Q: What surface does this minibinder cover on its target, a bacterial glycine cleavage system H protein?

Target sequence: MSMYFTKEHEWVKIDGNQATVGISAHAAHELGDITFVELPQVGKTVKQFDTLAGIESVKAASDIYAPVSGKVVAVNNKLEDAPELVNESAEEDGWICRLEVANAGDVSALMDAAAYAEYLKGLE

Starting binder: SRLEALVRELLALEKEQKKVMKEFRAAIAKASGEEQARLEAEKQKVSAEFRDRMRALYSKLHALEDPDEVQREYRALKSQ

Backbone model:
Amino acid sequence: MSMYFTKEHEWVKIDGNQATVGISAHAAHELGDITFVELPQVGKTVKQFDTLAGIESVKAASDIYAPVSGKVVAVNNKLEDAPELVNESAEEDGWICRLEVANAGDVSALMDAAAYAEYLKGLE
Amino acid sequence: SRLEALVRELLALEKEQKKVMKEFRAAIAKASGEEQARLEAEKQKVSAEFRDRMRALYSKLHALEDPDEVQREYRALKSQ
Repeated sequence: MSMYFTKEHEWVKIDGNQATVGISAHAAHELGDITFVELPQVGKTVKQFDTLAGIESVKAASDIYAPVSGKVVAVNNKLEDAPELVNESAEEDGWICRLEVANAGDVSALMDAAAYAEYLKGLE
Repeated sequence: SRLEALVRELLALEKEQKKVMKEFRAAIAKASGEEQARLEAEKQKVSAEFRDRMRALYSKLHALEDPDEVQREYRALKSQ
């Protein structure tokens, strides 16, 4: 299993042809108290960086963009009941959806954890 | 206060949204085939309507107070 990040603060964990997607702990902290997550429909097909989902907080709203091309195969329905799980566990239990990966080469455009940590330092 | 009233409206909308989505999940779990697909599509439509309603409240709240003050009031009322 490999973990990558986008410049828009999405993470993706890849295991075979399955990708789990969420937002980084940094993004969750910057948004504040999350009140609503608009989950994608299972069966939706997206290309890399298409709008995948939406996330709302009392302070801000953001789109969640697809880190890789694929088809939505699962969503985290717990987030409809408890969107604050994204604040509490952004990179673990706060996952948004899972994709069946269409193009394994898409990860070449993404950052690994070390590169993302350096990217965050540059934003300060 | 107006801030308190709008935040209470937001909390009520969150509760309504959670209830409606739970009902959709229960119905979808019992359905199959074309009916399941129809319910999934309707759920997405209703979810987008809740997103729009929430965004309208955020717009009013942020016109009234800065976002950090809105968040403090939200946390205070939610903890009650």

A: The binder's three helices cover a largely acidic surface: the target's strands around Phe36 and Glu56, loops bearing Asp33, Val58 and Lys59, and a helical patch around Glu80. All structures and binding changes here are computed predictions, not measurements.

Q: In helix 1, binder Glu14 rests against target Thr35. Does the E14D variant gain or lose affinity compared with the start?

A: Neither; predicted affinity is conserved, and the start remains the working design. The shorter aspartate only grazes Thr35, suggesting that this contact contributes little.

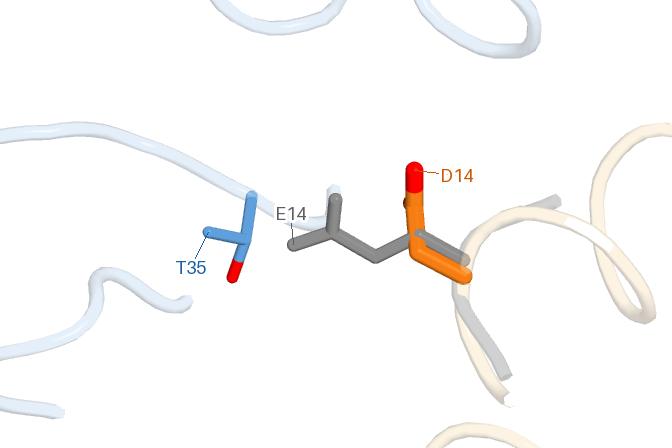
E14D beside target Thr35, with the old side chain gray, the new one orange and the target blue. Here and below, any dashes link polar atoms that lie close in one sampled model; the text goes by what most predictions agree on, which may be fewer bonds.

Q: Nearby, binder Gln17 lies against target Phe36. Does Q17N gain or lose affinity?

A: It gains predicted affinity and becomes the working design. Asparagine still touches Phe36, while binder Arg51 now reaches target Gly54 and binder Met54 reaches target Thr35. The shorter amide may let helix 2 settle closer.

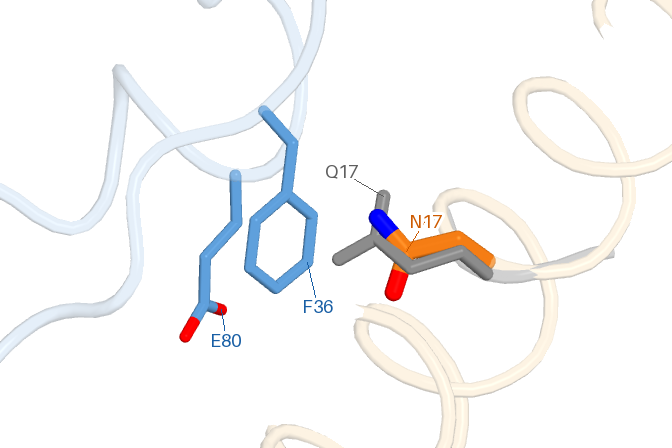
Q17N with target Phe36 and Glu80.

Q: In helix 3, binder Gln71 touches target Asp33, Val58 and Lys59 and hydrogen-bonds to the Asp33 backbone. Is Q71H affinity-enhancing, affinity-reducing or neutral?

A: Strongly affinity-reducing, as modelled. Histidine keeps those contacts, touches target Gly32 and adds a hydrogen bond to Asp33. Elsewhere, binder Arg51 loses its contact with target Gly54 and its salt bridges to Glu56 and Asp63. Accommodating the ring may shift the binder.

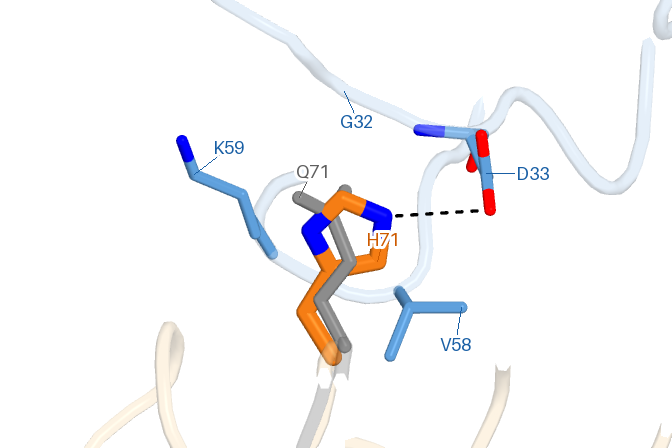
Q71H among target Gly32, Asp33, Val58 and Lys59.

Q: In helix 2, binder Gln44 leans on target Gln41. What would Q44M do to binding?

A: Little change is predicted, so glutamine stays. Methionine touches target Pro40 as well as Gln41, but extra nonpolar contact with this loop seems to offer little.

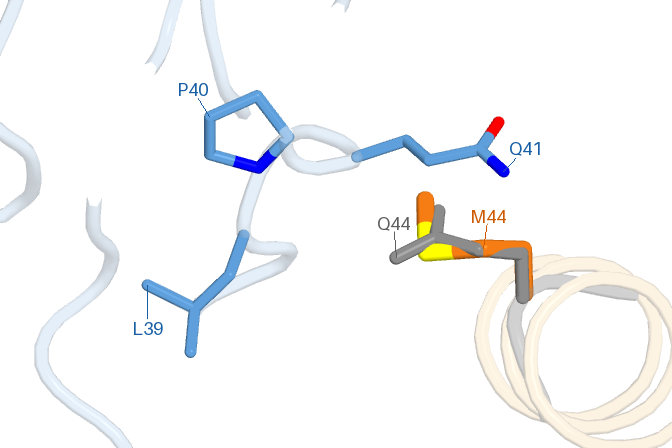
Q44M beside target Leu39, Pro40 and Gln41.

Q: Back at binder Gln71, between target Asp33, Val58 and Lys59, could Q71E boost binding?

A: No, it is predicted to reduce binding. Glutamate keeps the backbone hydrogen bond and forms a salt bridge with Lys59, but brings negative charge close to Asp33. A neutral, flexible amide probably fits best between these opposite charges.

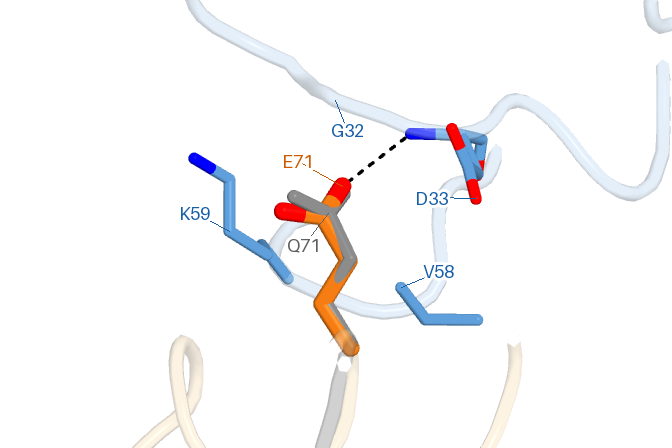
Q71E among target Gly32, Asp33, Val58 and Lys59.

Q: In helix 2, binder His62 hydrogen-bonds to the backbone of target Val58 and rests against Lys59. Does H62M leave affinity intact?

A: No, predicted affinity drops sharply. Methionine loses the hydrogen bond and only brushes Lys59, so histidine's polar ring probably helps secure this target loop.

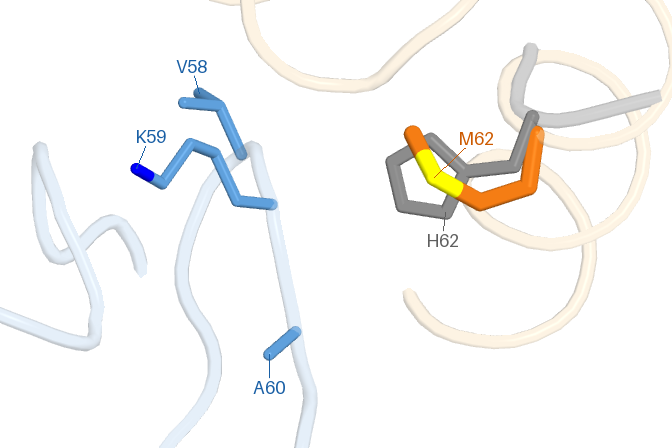
H62M with target Val58, Lys59 and Ala60.

Q: Also in helix 2, binder Arg51 touches target Phe36 and Gly54 and forms salt bridges with Glu38, Glu56 and Asp63. Does R51N gain or lose affinity against the working design?

A: Neither; computed affinity is conserved, and arginine stays. Asparagine keeps only the Phe36 contact. Other contacts come and go, including a new salt bridge from binder Lys18 to target Glu84, which might partly offset the losses.

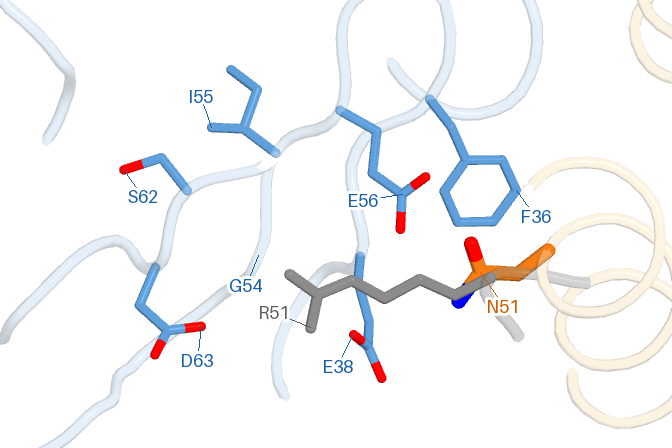
R51N with target Phe36, Glu38, Glu56 and Asp63.

Q: R51V replaces that same arginine, beside target Phe36 and its acidic neighbours. Is affinity gained or lost?

A: It is lost, in the prediction. Valine touches target Phe36 and Glu38 without salt bridges. Asparagine lacks those too, so charge alone cannot explain this. The valine variant gains no contacts elsewhere, and a branched, nonpolar side chain may suit both the helix and this polar site poorly.

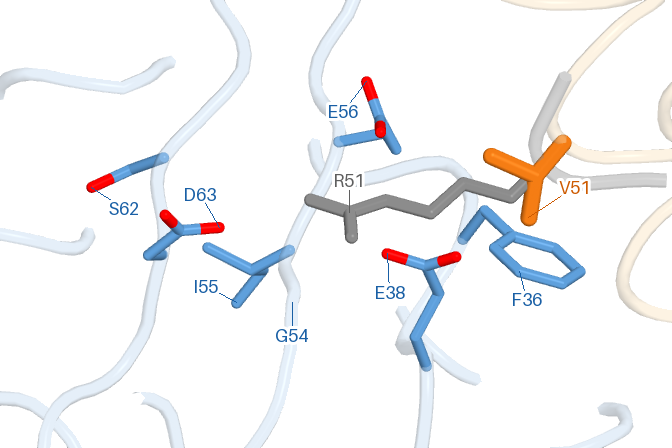
R51V with target Phe36, Glu38, Glu56 and Asp63.

Q: In helix 3, binder Tyr74 lies across target Asp33, Thr35 and Val58. How would you classify Y74Q?

A: As affinity-reducing, by prediction. Glutamine retains only Val58, and binder Arg75 no longer packs against target Asp33. The aromatic ring probably supplies coverage that a slender side chain cannot.

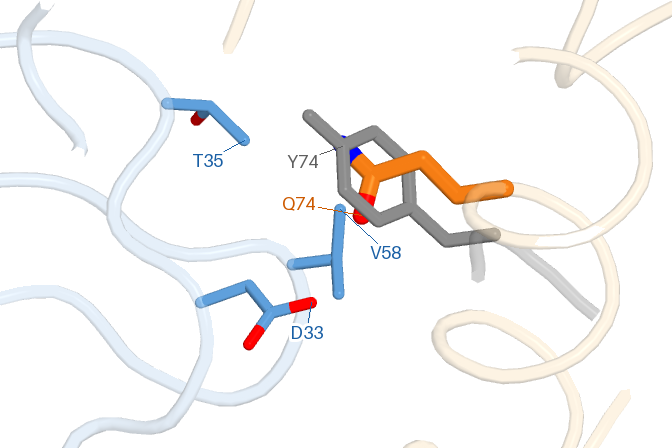
Y74Q beside target Asp33, Thr35 and Val58.

Q: Suppose Y74W replaced the tyrosine over those same target residues. What would happen to binding?

A: It would be expected to weaken. Tryptophan keeps tyrosine's partners, but binder Glu14 loses target Thr35. That contact seems minor given E14D, so the contacts do not readily explain the result.

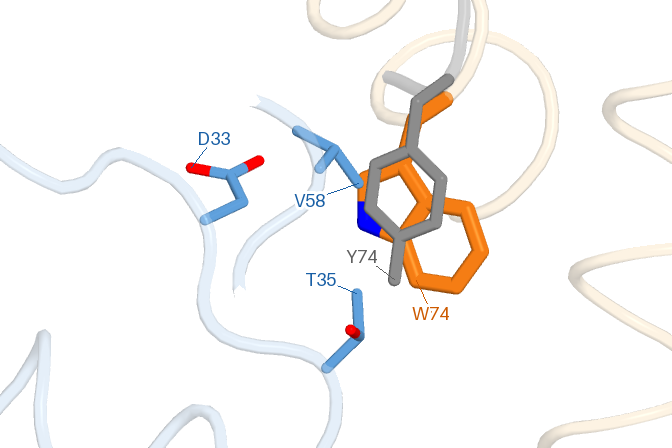
Y74W beside target Asp33, Thr35 and Val58.

Q: Returning to binder Arg51, with its salt bridges to target Glu38, Glu56 and Asp63, could R51W boost binding?

A: No, predicted binding falls steeply. Tryptophan touches target Phe36, Glu38, Gly54, Ile55 and Glu56 but forms no salt bridges, and binder Arg55 loses both its packing and its salt bridge with Glu56. The large ring probably disturbs that neighbouring pair.

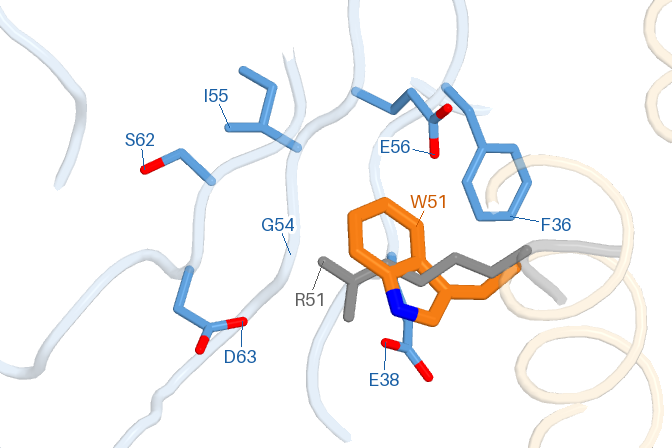
R51W with target Phe36, Glu38, Gly54, Ile55 and Glu56.

Q: In helix 3, binder Arg75 lies against target Asp33 and forms a salt bridge with it. Does R75K leave affinity intact?

A: No, modelled affinity drops. Lysine keeps both interactions, and binder Gln71 even gains contact with target Gly32. The cause is unclear, though arginine's broad charged group may pair better with aspartate.

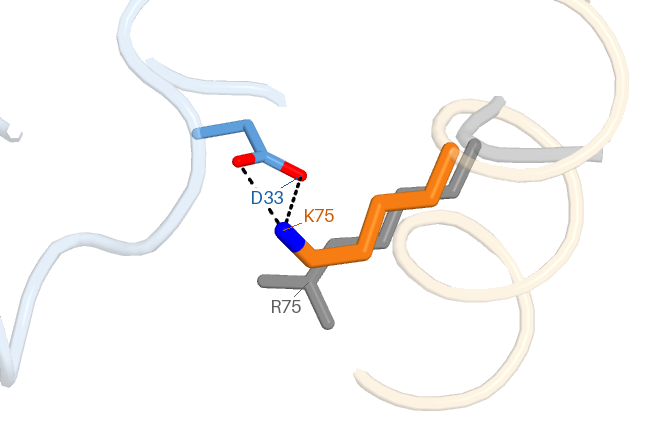
R75K with target Asp33.

Q: In helix 2, binder Tyr58 hydrogen-bonds to target Thr35 and touches target Ser57 and Val58. Does Y58I gain or lose affinity compared with the working design?

A: It gains a great deal of predicted affinity, and Y58I joins Q17N in the working design. Isoleucine only skims target Thr35, Glu56, Ser57 and Val58, and binder Met54 loses its Thr35 contact. These contacts do not explain the gain; perhaps removing the bulky ring relieves crowding.

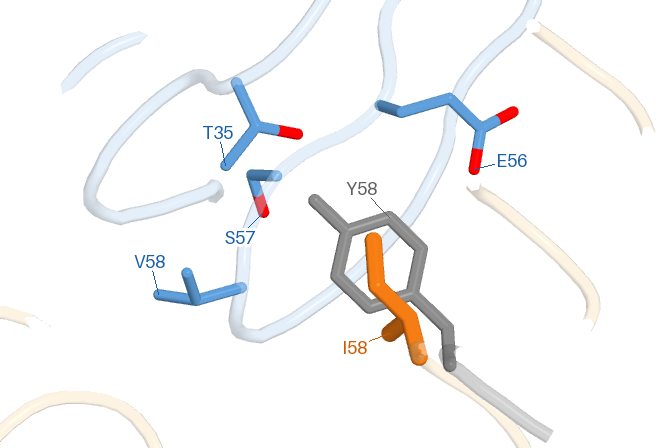
Y58I beside target Thr35, Glu56, Ser57 and Val58.

Q: In helix 1, binder Arg25 touches target Asn77 and forms salt bridges with Glu80 and Asp81. Does R25H gain or lose affinity?

A: Neither; predicted affinity is about the same, so arginine stays. Histidine keeps Asn77 and trades the salt bridges for a hydrogen bond to Glu80. Binder Asn17 and Gln44 lose interactions, while binder Lys18 pairs with target Glu84 and binder Met21 and Lys22 reach target Asp81. These shifts may balance out.

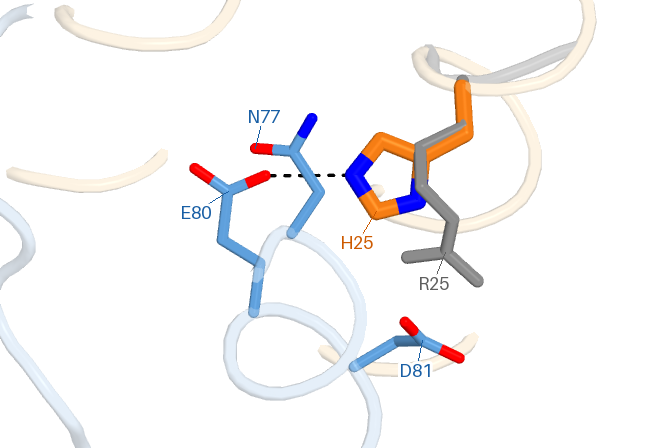
R25H with target Asn77, Glu80 and Asp81, the old binder laid onto the new pose.

Q: On the same helix, binder Lys22 only just reaches target Asp81. Is K22T affinity-enhancing, affinity-reducing or neutral?

A: Neutral, as computed, and lysine stays. Threonine makes a hydrogen bond to Asp81, which may only make up for removing a positive charge near this acidic patch.

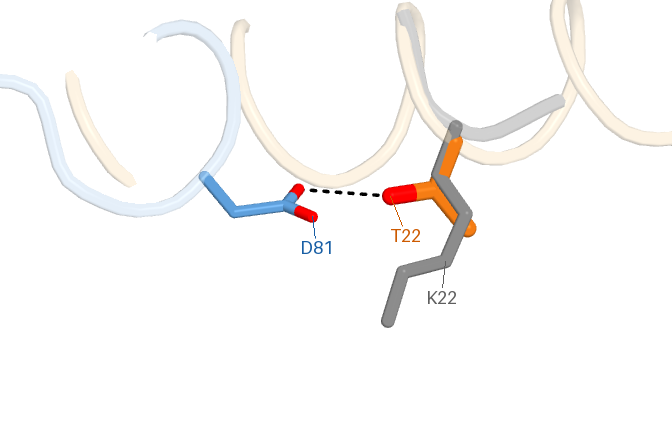
K22T beside target Asp81.

Q: Binder Arg51 now hydrogen-bonds to the backbone of target Ser62, besides pairing with Glu38, Glu56 and Asp63. Suppose R51Y were introduced. What would happen to binding?

A: It would be expected to weaken greatly. Tyrosine touches target Phe36, Glu38, Gly54 and Glu56 and hydrogen-bonds to the Ile55 backbone, but arginine's salt bridges and Ser62 bond are gone. As with tryptophan, binder Arg55 also loses its salt bridge to Glu56, suggesting that bulky rings disrupt this charged network.

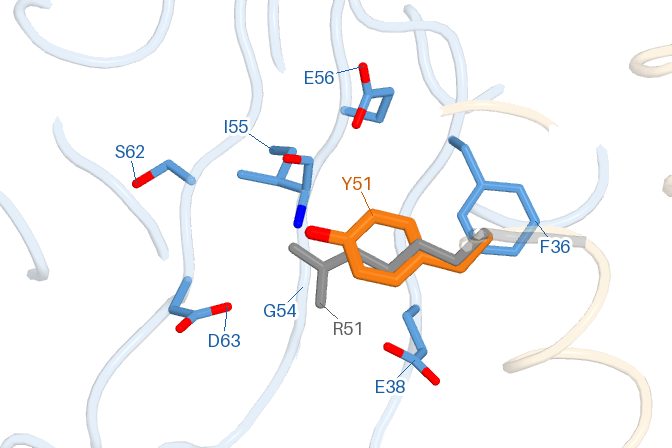
R51Y with target Phe36, Glu38, Ile55, Glu56, Ser62 and Asp63.

Q: Which design comes out best overall?

A: The Q17N/Y58I variant, whose two substitutions give far better predicted binding than the start, with a confidently modelled interface.

Final binder: SRLEALVRELLALEKENKKVMKEFRAAIAKASGEEQARLEAEKQKVSAEFRDRMRALISKLHALEDPDEVQREYRALKSQ

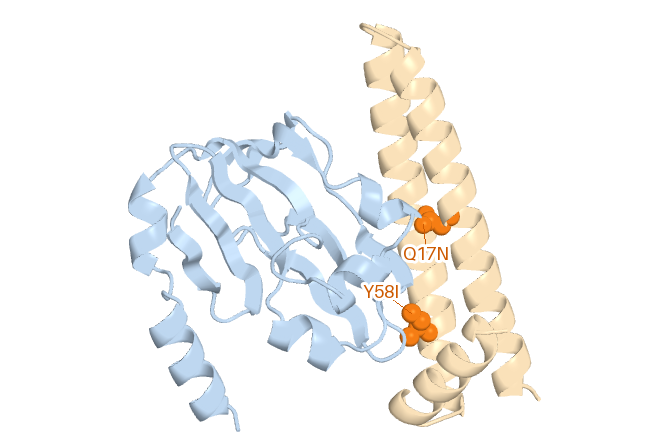
The whole final complex, with the target pale blue, the binder pale orange and the Q17N/Y58I side chains as orange spheres.

Q: What does this target want from a binder?

A: The predictions favor a binder that covers target Phe36, meets the nearby acidic residues with positive charge and hydrogen-bonds to the loop backbones. On the binder, that means His62 at the target's Val58 loop, a neutral Gln71 between target Asp33 and Lys59, Tyr74 across target Asp33, Thr35 and Val58, and arginine rather than lysine at position 75. Binder position 51 suits arginine and tolerates asparagine. Smaller side chains are favored at two binder sites, asparagine at 17 and especially isoleucine at 58, while the substitutions at 14, 22, 25 and 44 make little difference.

The predictions disfavor valine and particularly large aromatic rings at binder position 51, methionine at 62, histidine or negative charge at 71, and glutamine or tryptophan at 74.